# Designing a minibinder against a Caudoviricetes glutaredoxin domain-containing protein

The target is a glutaredoxin domain-containing protein from Caudoviricetes: MIHPQAVLYSNGSQESERAEQFLRSQNFEFTTYKLNHHFTQRAFEQEFGEDATYPQISIGSKHIGSLKETLQDLYLQRV

The binder starts as: SELENLKALIEIYEAFERILALARRKGASEEDLKRVEDAMDEVVKFFEELIASDGFEEHAREKREKMRRIADEILRRLRA

A model of the two together, with the target as the first chain:
Amino acid sequence: MIHPQAVLYSNGSQESERAEQFLRSQNFEFTTYKLNHHFTQRAFEQEFGEDATYPQISIGSKHIGSLKETLQDLYLQRV
Amino acid sequence: SELENLKALIEIYEAFERILALARRKGASEEDLKRVEDAMDEVVKFFEELIASDGFEEHAREKREKMRRIADEILRRLRA
């Protein structure tokens, strides 16, 4: 089964690592962008909002959000 | 049902998110923090199993009960 490519914005937290492992388990091709290596906190807040948390996940052209939101989205797509 | 399974798992994950926040506020030990993080890993692993397979309601119920027991134990430790 072929998935669209995904993007993960990570700050190195355990939640971000958990998200990366999840995407890998689902056979996504994905790119991880890391805070202060590929983007700044200011840029992150401008893109996702001042209250946004890590990680942020997009699949294809769709910004999904957190790992929790991604789990919900992928599970609901099965049904 | 699959929708009920999803709701239960999301609620469990949200409970661990709250427990993790509480543990950090109380200055919990690295051991206790790791236990919460490991539990969250297990919930995600369970999502992986659900996405991959059909119709394992009994396994789902058993896992939900296990995770609830873990959450309760951690909360007791934090409030002692």

Every structure and binding outcome here is a computed prediction, with no measurement behind it.

## E to W at position 14, E to V at 37, D to E at 41, D to Y at 54

Is this variant a stronger binder? No, it is predicted to be far weaker, so the starting design stays. Binder E14 and E37 originally form salt bridges with target K68 and R18, which uncharged replacements cannot make. That may explain the loss, but the variant cannot be placed reliably on the target.

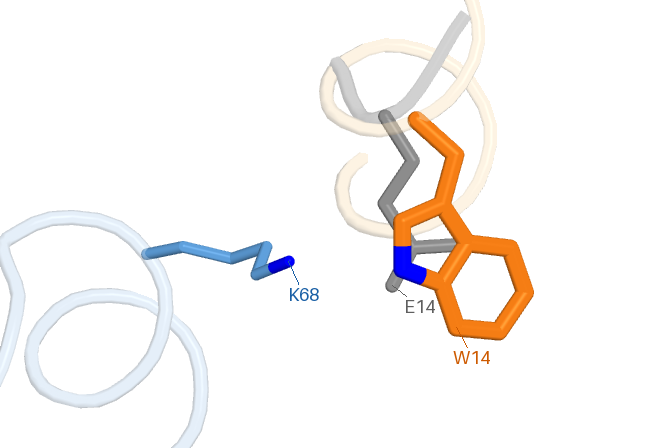
E to W at position 14, overlaid on the earlier pose, with the old side chain gray, the new one orange and target K68 blue. Each close-up shows one of several predicted models, with close polar atoms joined by dashes; only those that persist from model to model count as bonds in the text.

## E to P at position 14, E to Q at 37, F to I at 47, L to E at 50

If the starting design acquires these changes, which way does binding move? Most likely far downward, so they are dropped. No dependable bound structure emerges. The same two acids disappear, proline may disrupt the binder's first helix, and a charge replaces the leucine lying against target Y75.

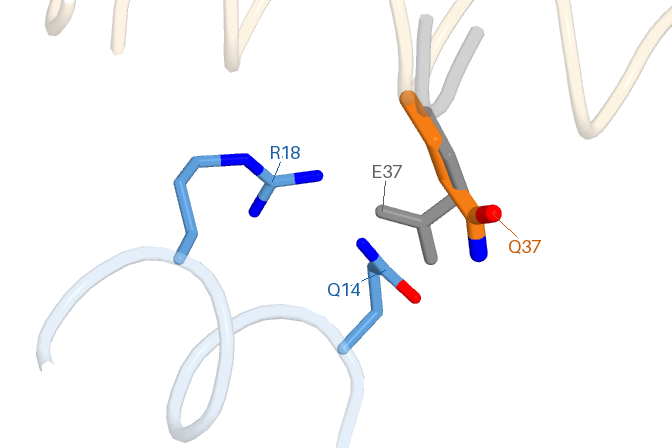
E to Q at position 37, overlaid on the earlier pose beside target Q14 and R18.

## E to D at position 14, E to L at 17, E to A at 48

Do these changes strengthen binding? Yes, predicted binding improves greatly, making this the best design so far. Binder D14 keeps the salt bridge to target K68. Binder L17 trades its own bridge for packing against that lysine, removing a negative charge near target E15. Binder A48 gives up a hydrogen bond to target S25 but still touches target F22, whose ring may prefer a nonpolar neighbor. No single change can claim the gain.

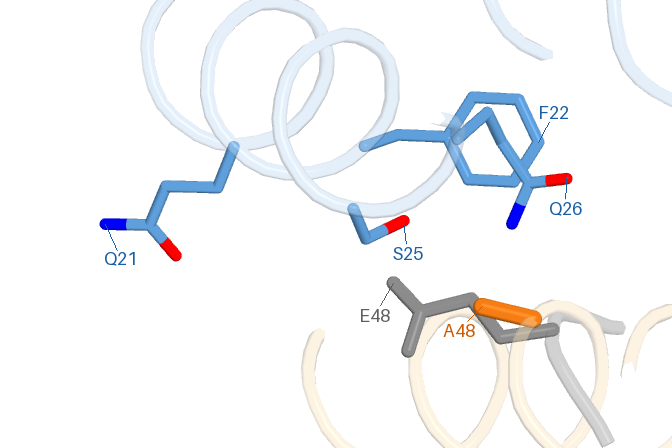
E to A at position 48, with target Q21, F22, S25 and Q26.

## F to L at position 16, I to F at 51

Would you expect this pair to loosen the binder's hold? No, the modelled hold tightens, and both are kept. Binder position 16 has no lasting target contact either way. Binder F51, like the isoleucine before it, rests against target L74 and R78, and binder A48 gains a backbone hydrogen bond with target Q26. The larger ring may fill this patch better, though its effect is not isolated.

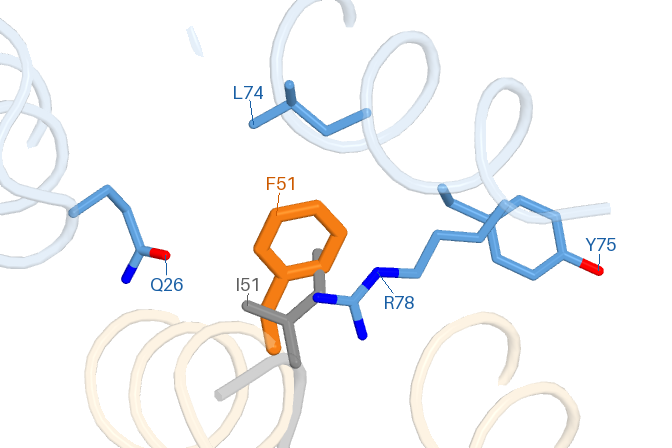
I to F at position 51, with target Q26, L74, Y75 and R78.

## F to L at positions 47 and 51

Is the double leucine variant a stronger binder? No, it is computed to be weaker, and both phenylalanines stay. Binder F47 spans target F22 and L71, whereas leucine reaches only the latter. Binder L51 keeps that position's partners and adds target F22, so suspicion falls on the lost ring at 47.

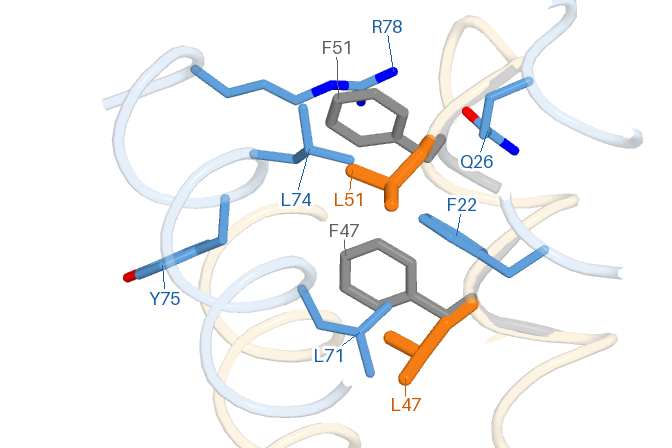
F to L at positions 47 and 51, with target F22, L71, L74 and R78 among their neighbors.

## L to P at position 3, E to Q at 37, D to W at 41, A to N at 52

Where does binding go if the best design so far takes these changes? Sharply downward in the prediction, so none is adopted. Binder E37 and D41 both pair with target R18, and both lose their charge. Proline also replaces binder L3, which touches target Y75 and R78. Either loss could matter, but the new binding geometry is uncertain.

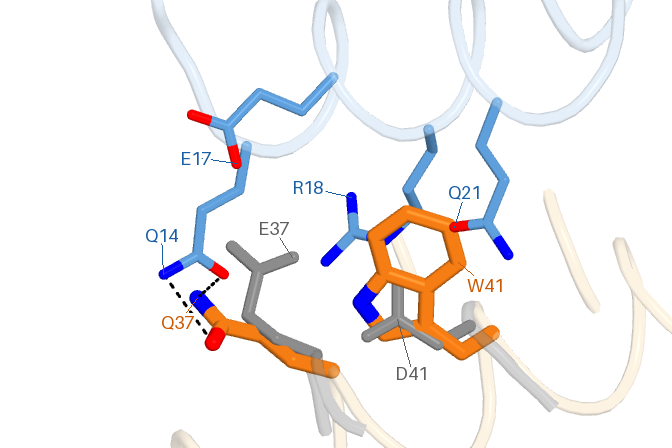
D to W at position 41 and E to Q at 37, with target Q14, E17, R18 and Q21.

## F to V at position 47, D to R at 54, R to W at 64

Does this trio strengthen binding? No, predicted binding weakens, and the trio is set aside. Binder positions 54 and 64 make no consistent target contact before or after. Binder V47 keeps target L71 but loses target F22, as leucine does, again suggesting that reaching both takes a ring.

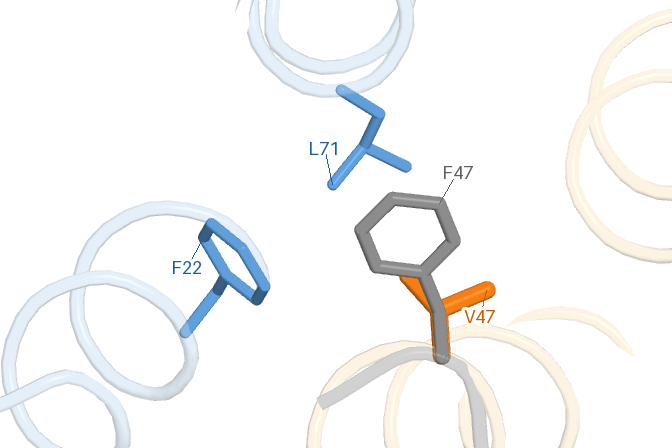
F to V at position 47, with target F22 and L71.

## E to D at position 37, A to L at 48, L to D at 50, F to Y at 51

Should these changes loosen the hold? Yes, the modelled hold loosens greatly, and they are discarded. Binder D37 keeps its bridge to target R18 but loses target Q14. Binder L48 presses against target F22, S25 and Q26, while binder Y51 leaves target L74 and R78 for Y75. Contacts along the binder's first helix also change, so the added bulk may shift the whole binder.

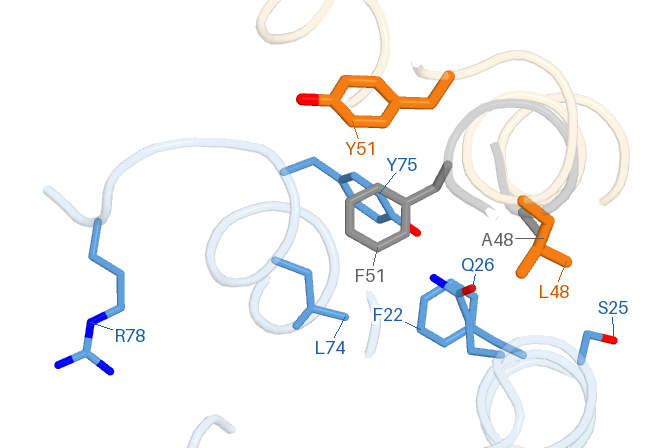
A to L at position 48 and F to Y at 51, with target F22, S25, Q26, L74, Y75 and R78.

## L to P at position 17, D to E at 41, V to R at 44

Is the resulting binder stronger? No, it is predicted to be much weaker and is not kept. Its placement is unreliable, leaving only hypotheses. Proline may distort the binder helix beside target K68, while arginine replaces a compact contact with target F22 and could repel target R18.

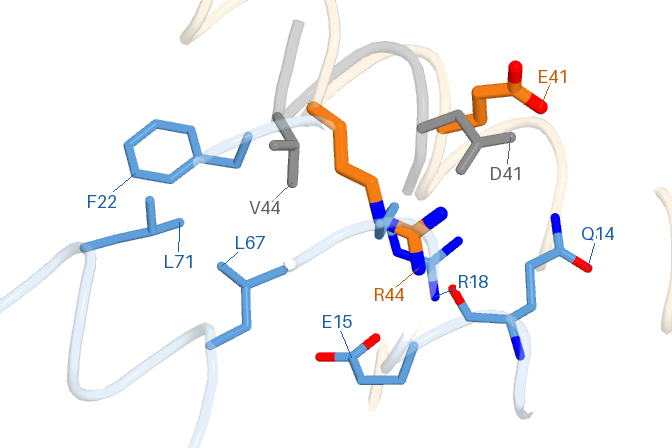
V to R at position 44 and D to E at 41, overlaid on the earlier pose near target Q14, E15, R18, F22, L67 and L71.

## K to W at position 7, F to L at 47, F to K at 51

Suppose the best design so far gains these changes: which way does binding move? Steeply down, most likely, so they are left behind. Binder W7 touches target L76 instead of Y75, and binder L47 exchanges target F22 for Y75. Binder K51 loses that position's steady contacts, plausibly because a positive charge suits neither target L74 nor R78.

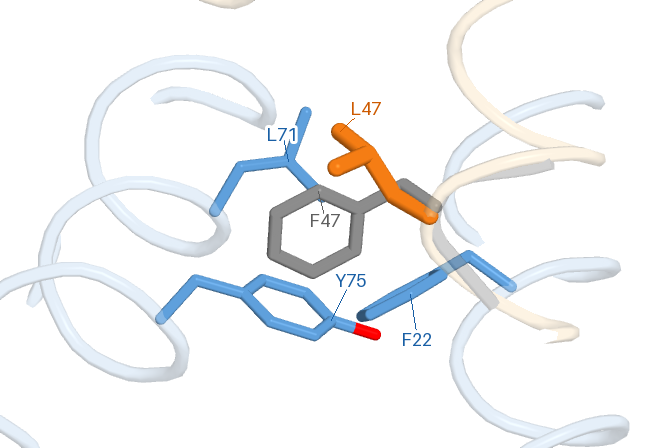
F to L at position 47, with target F22, L71 and Y75.

## L to E at position 17, F to L at 51

Does this pair strengthen binding? No, computed binding stays about the same, and the best design so far stands. Binder E17 regains its bridge to target K68 but sits near the like charge of target E15, effects that may cancel. Binder L51 retains target L74 and R78. Leucine seems tolerable here, which points again to position 47 in the double leucine step.

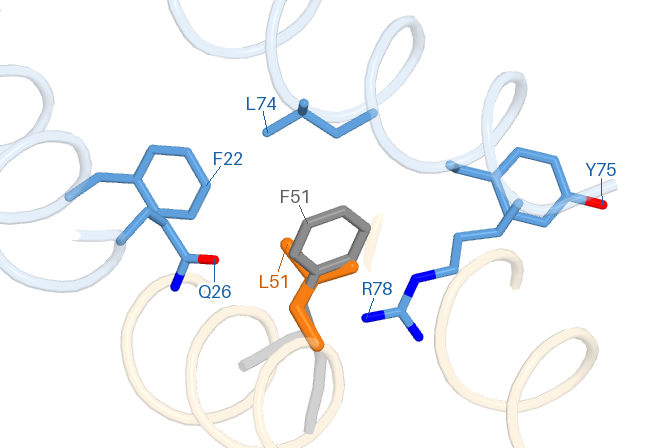
F to L at position 51, with target F22, Q26, L74, Y75 and R78.

## L to A at position 6, E to V at 37

Would you expect a looser hold from these two? Yes, a far looser one is predicted, and neither is retained. Binder A6 still touches target Y75, though with a smaller side chain. Binder V37 only grazes target Q14 and R18, and the lost salt bridge is a plausible contributor.

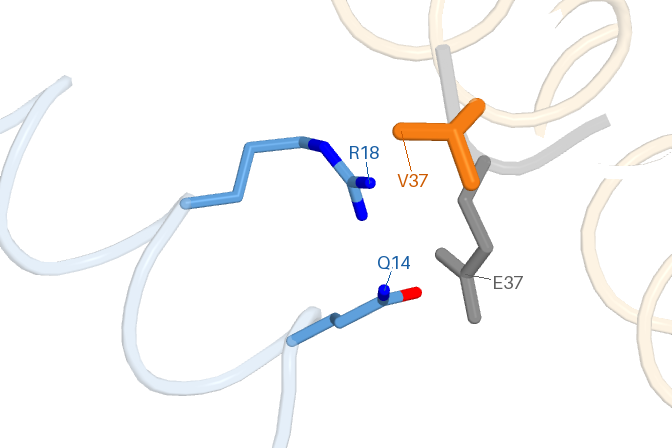
E to V at position 37, with target Q14 and R18.

## S to G at position 53, F to D at 56, R to W at 64, M to L at 67

Is this version a stronger binder? Yes, it is predicted to be stronger, and all four changes carry forward. They lie in a binder loop and the third helix, with no stable target contact before or after. The contacts do not explain the gain.

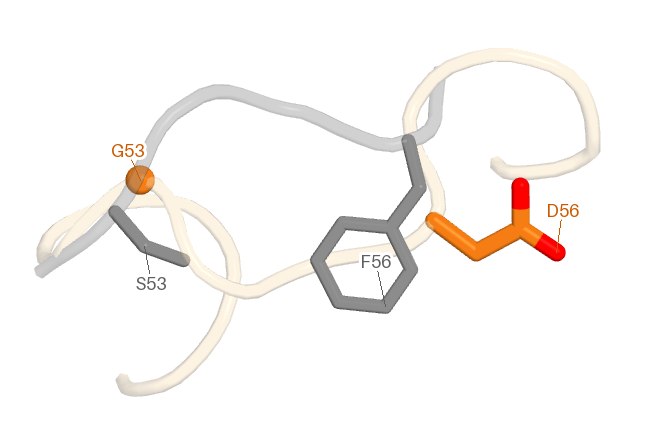
S to G at position 53 and F to D at 56, with no target residue near enough to draw.

## L to F at position 3, K to Y at 7, E to D at 37

With these changes added, where would binding head? Far downward, by prediction, so they are rejected. Binder L3 and K7 both lie against target Y75, but the new F3 meets target L76 and the new Y7 has no steady partner. Binder D37 still bridges to target R18, so keeping that charge pair is apparently not enough.

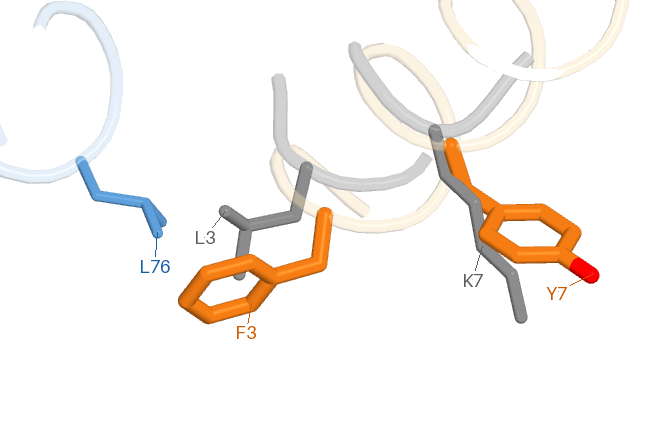
L to F at position 3 and K to Y at 7 near target L76, with the old binder overlaid on the new pose.

## K to Q at position 7, I to N at 10

Do these two amides strengthen binding? No, modelled binding becomes much weaker, and neither is kept. Binder Q7 loses target Y75, while binder N10 swaps packing against target L71 and Y75 for a hydrogen bond to target K68. That bond seems a poor exchange for covering nonpolar surface.

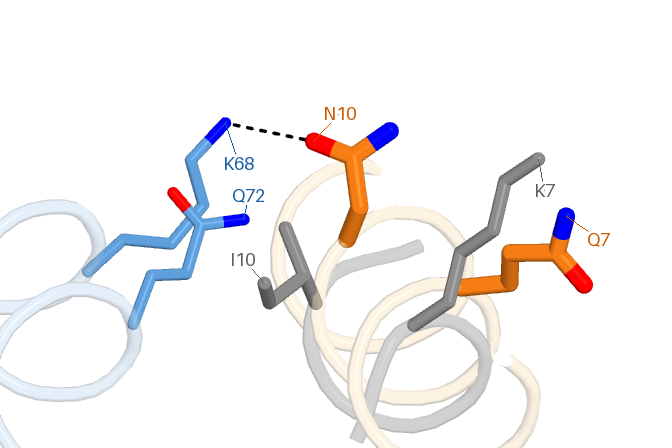
I to N at position 10 and K to Q at 7 near target K68 and Q72, with the old binder overlaid on the new pose.

## L to K at position 3, E to L at 37, A to P at 52

Would these changes loosen the binder's grip? Yes, the predicted grip loosens greatly, so they are dropped. Binder K3 leaves target Y75 and R78 and merely brushes target L76 and Q77. Binder L37 keeps target Q14 but cannot bridge to target R18, and binder P52 loses a faint contact with target Q26. Disturbing both ends of the interface probably adds up.

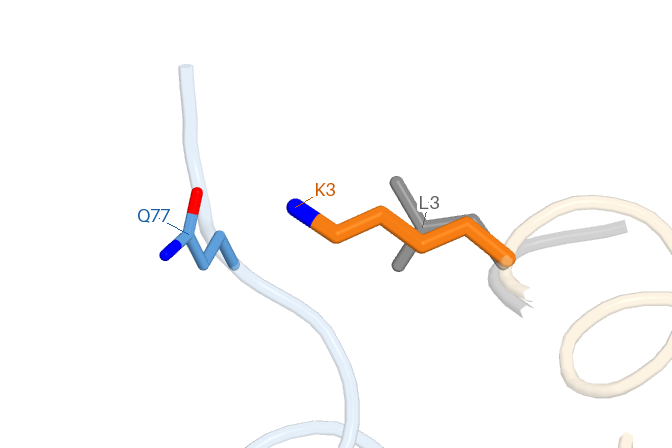
L to K at position 3 near target Q77, with the old binder overlaid on the new pose.

## What this target wants from a binder

The overall best design, predicted to bind far better than the start, is: SELENLKALIEIYDALLRILALARRKGASEEDLKRVEDAMDEVVKFFAELFAGDGDEEHAREKWEKLRRIADEILRRLRA

It carries the new residues D14, L16, L17, A48, F51, G53, D56, W64 and L67.

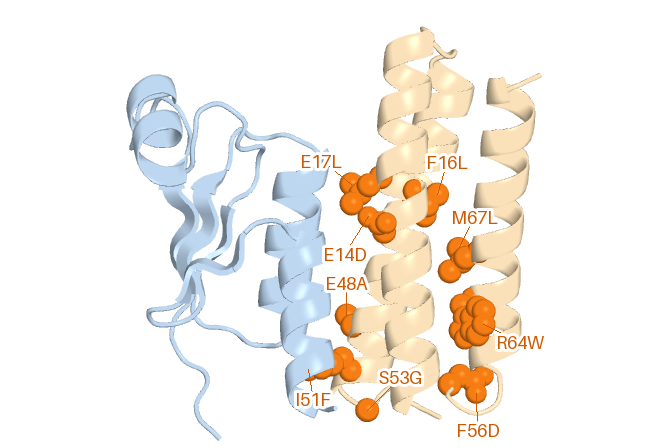
The final complex, with the target pale blue, the binder pale orange and side chains that differ from the start as orange spheres.

Because the changes come in groups, each position's preference is an inference. The predictions favor acids facing the target's positive charges: binder E37 and D41 at target R18, and binder D14 at target K68. Binder Y13, never varied, hydrogen-bonds to target E15 and R18.

They also favor close packing beside those charges. Binder L3, L6, K7 and I10 surround target Y75. Binder V44 and A48 offer compact nonpolar side chains to target F22, and the binder's aromatic F47 spans target F22 and L71. Binder position 51 suits phenylalanine, or perhaps leucine, against target L74 and R78.

The predictions disfavor variants that remove those acids, shrink the ring at 47, put proline in the contacting helices, add bulk at 3, 7 or 48, or bring polar or charged groups to 10, 44 or 51.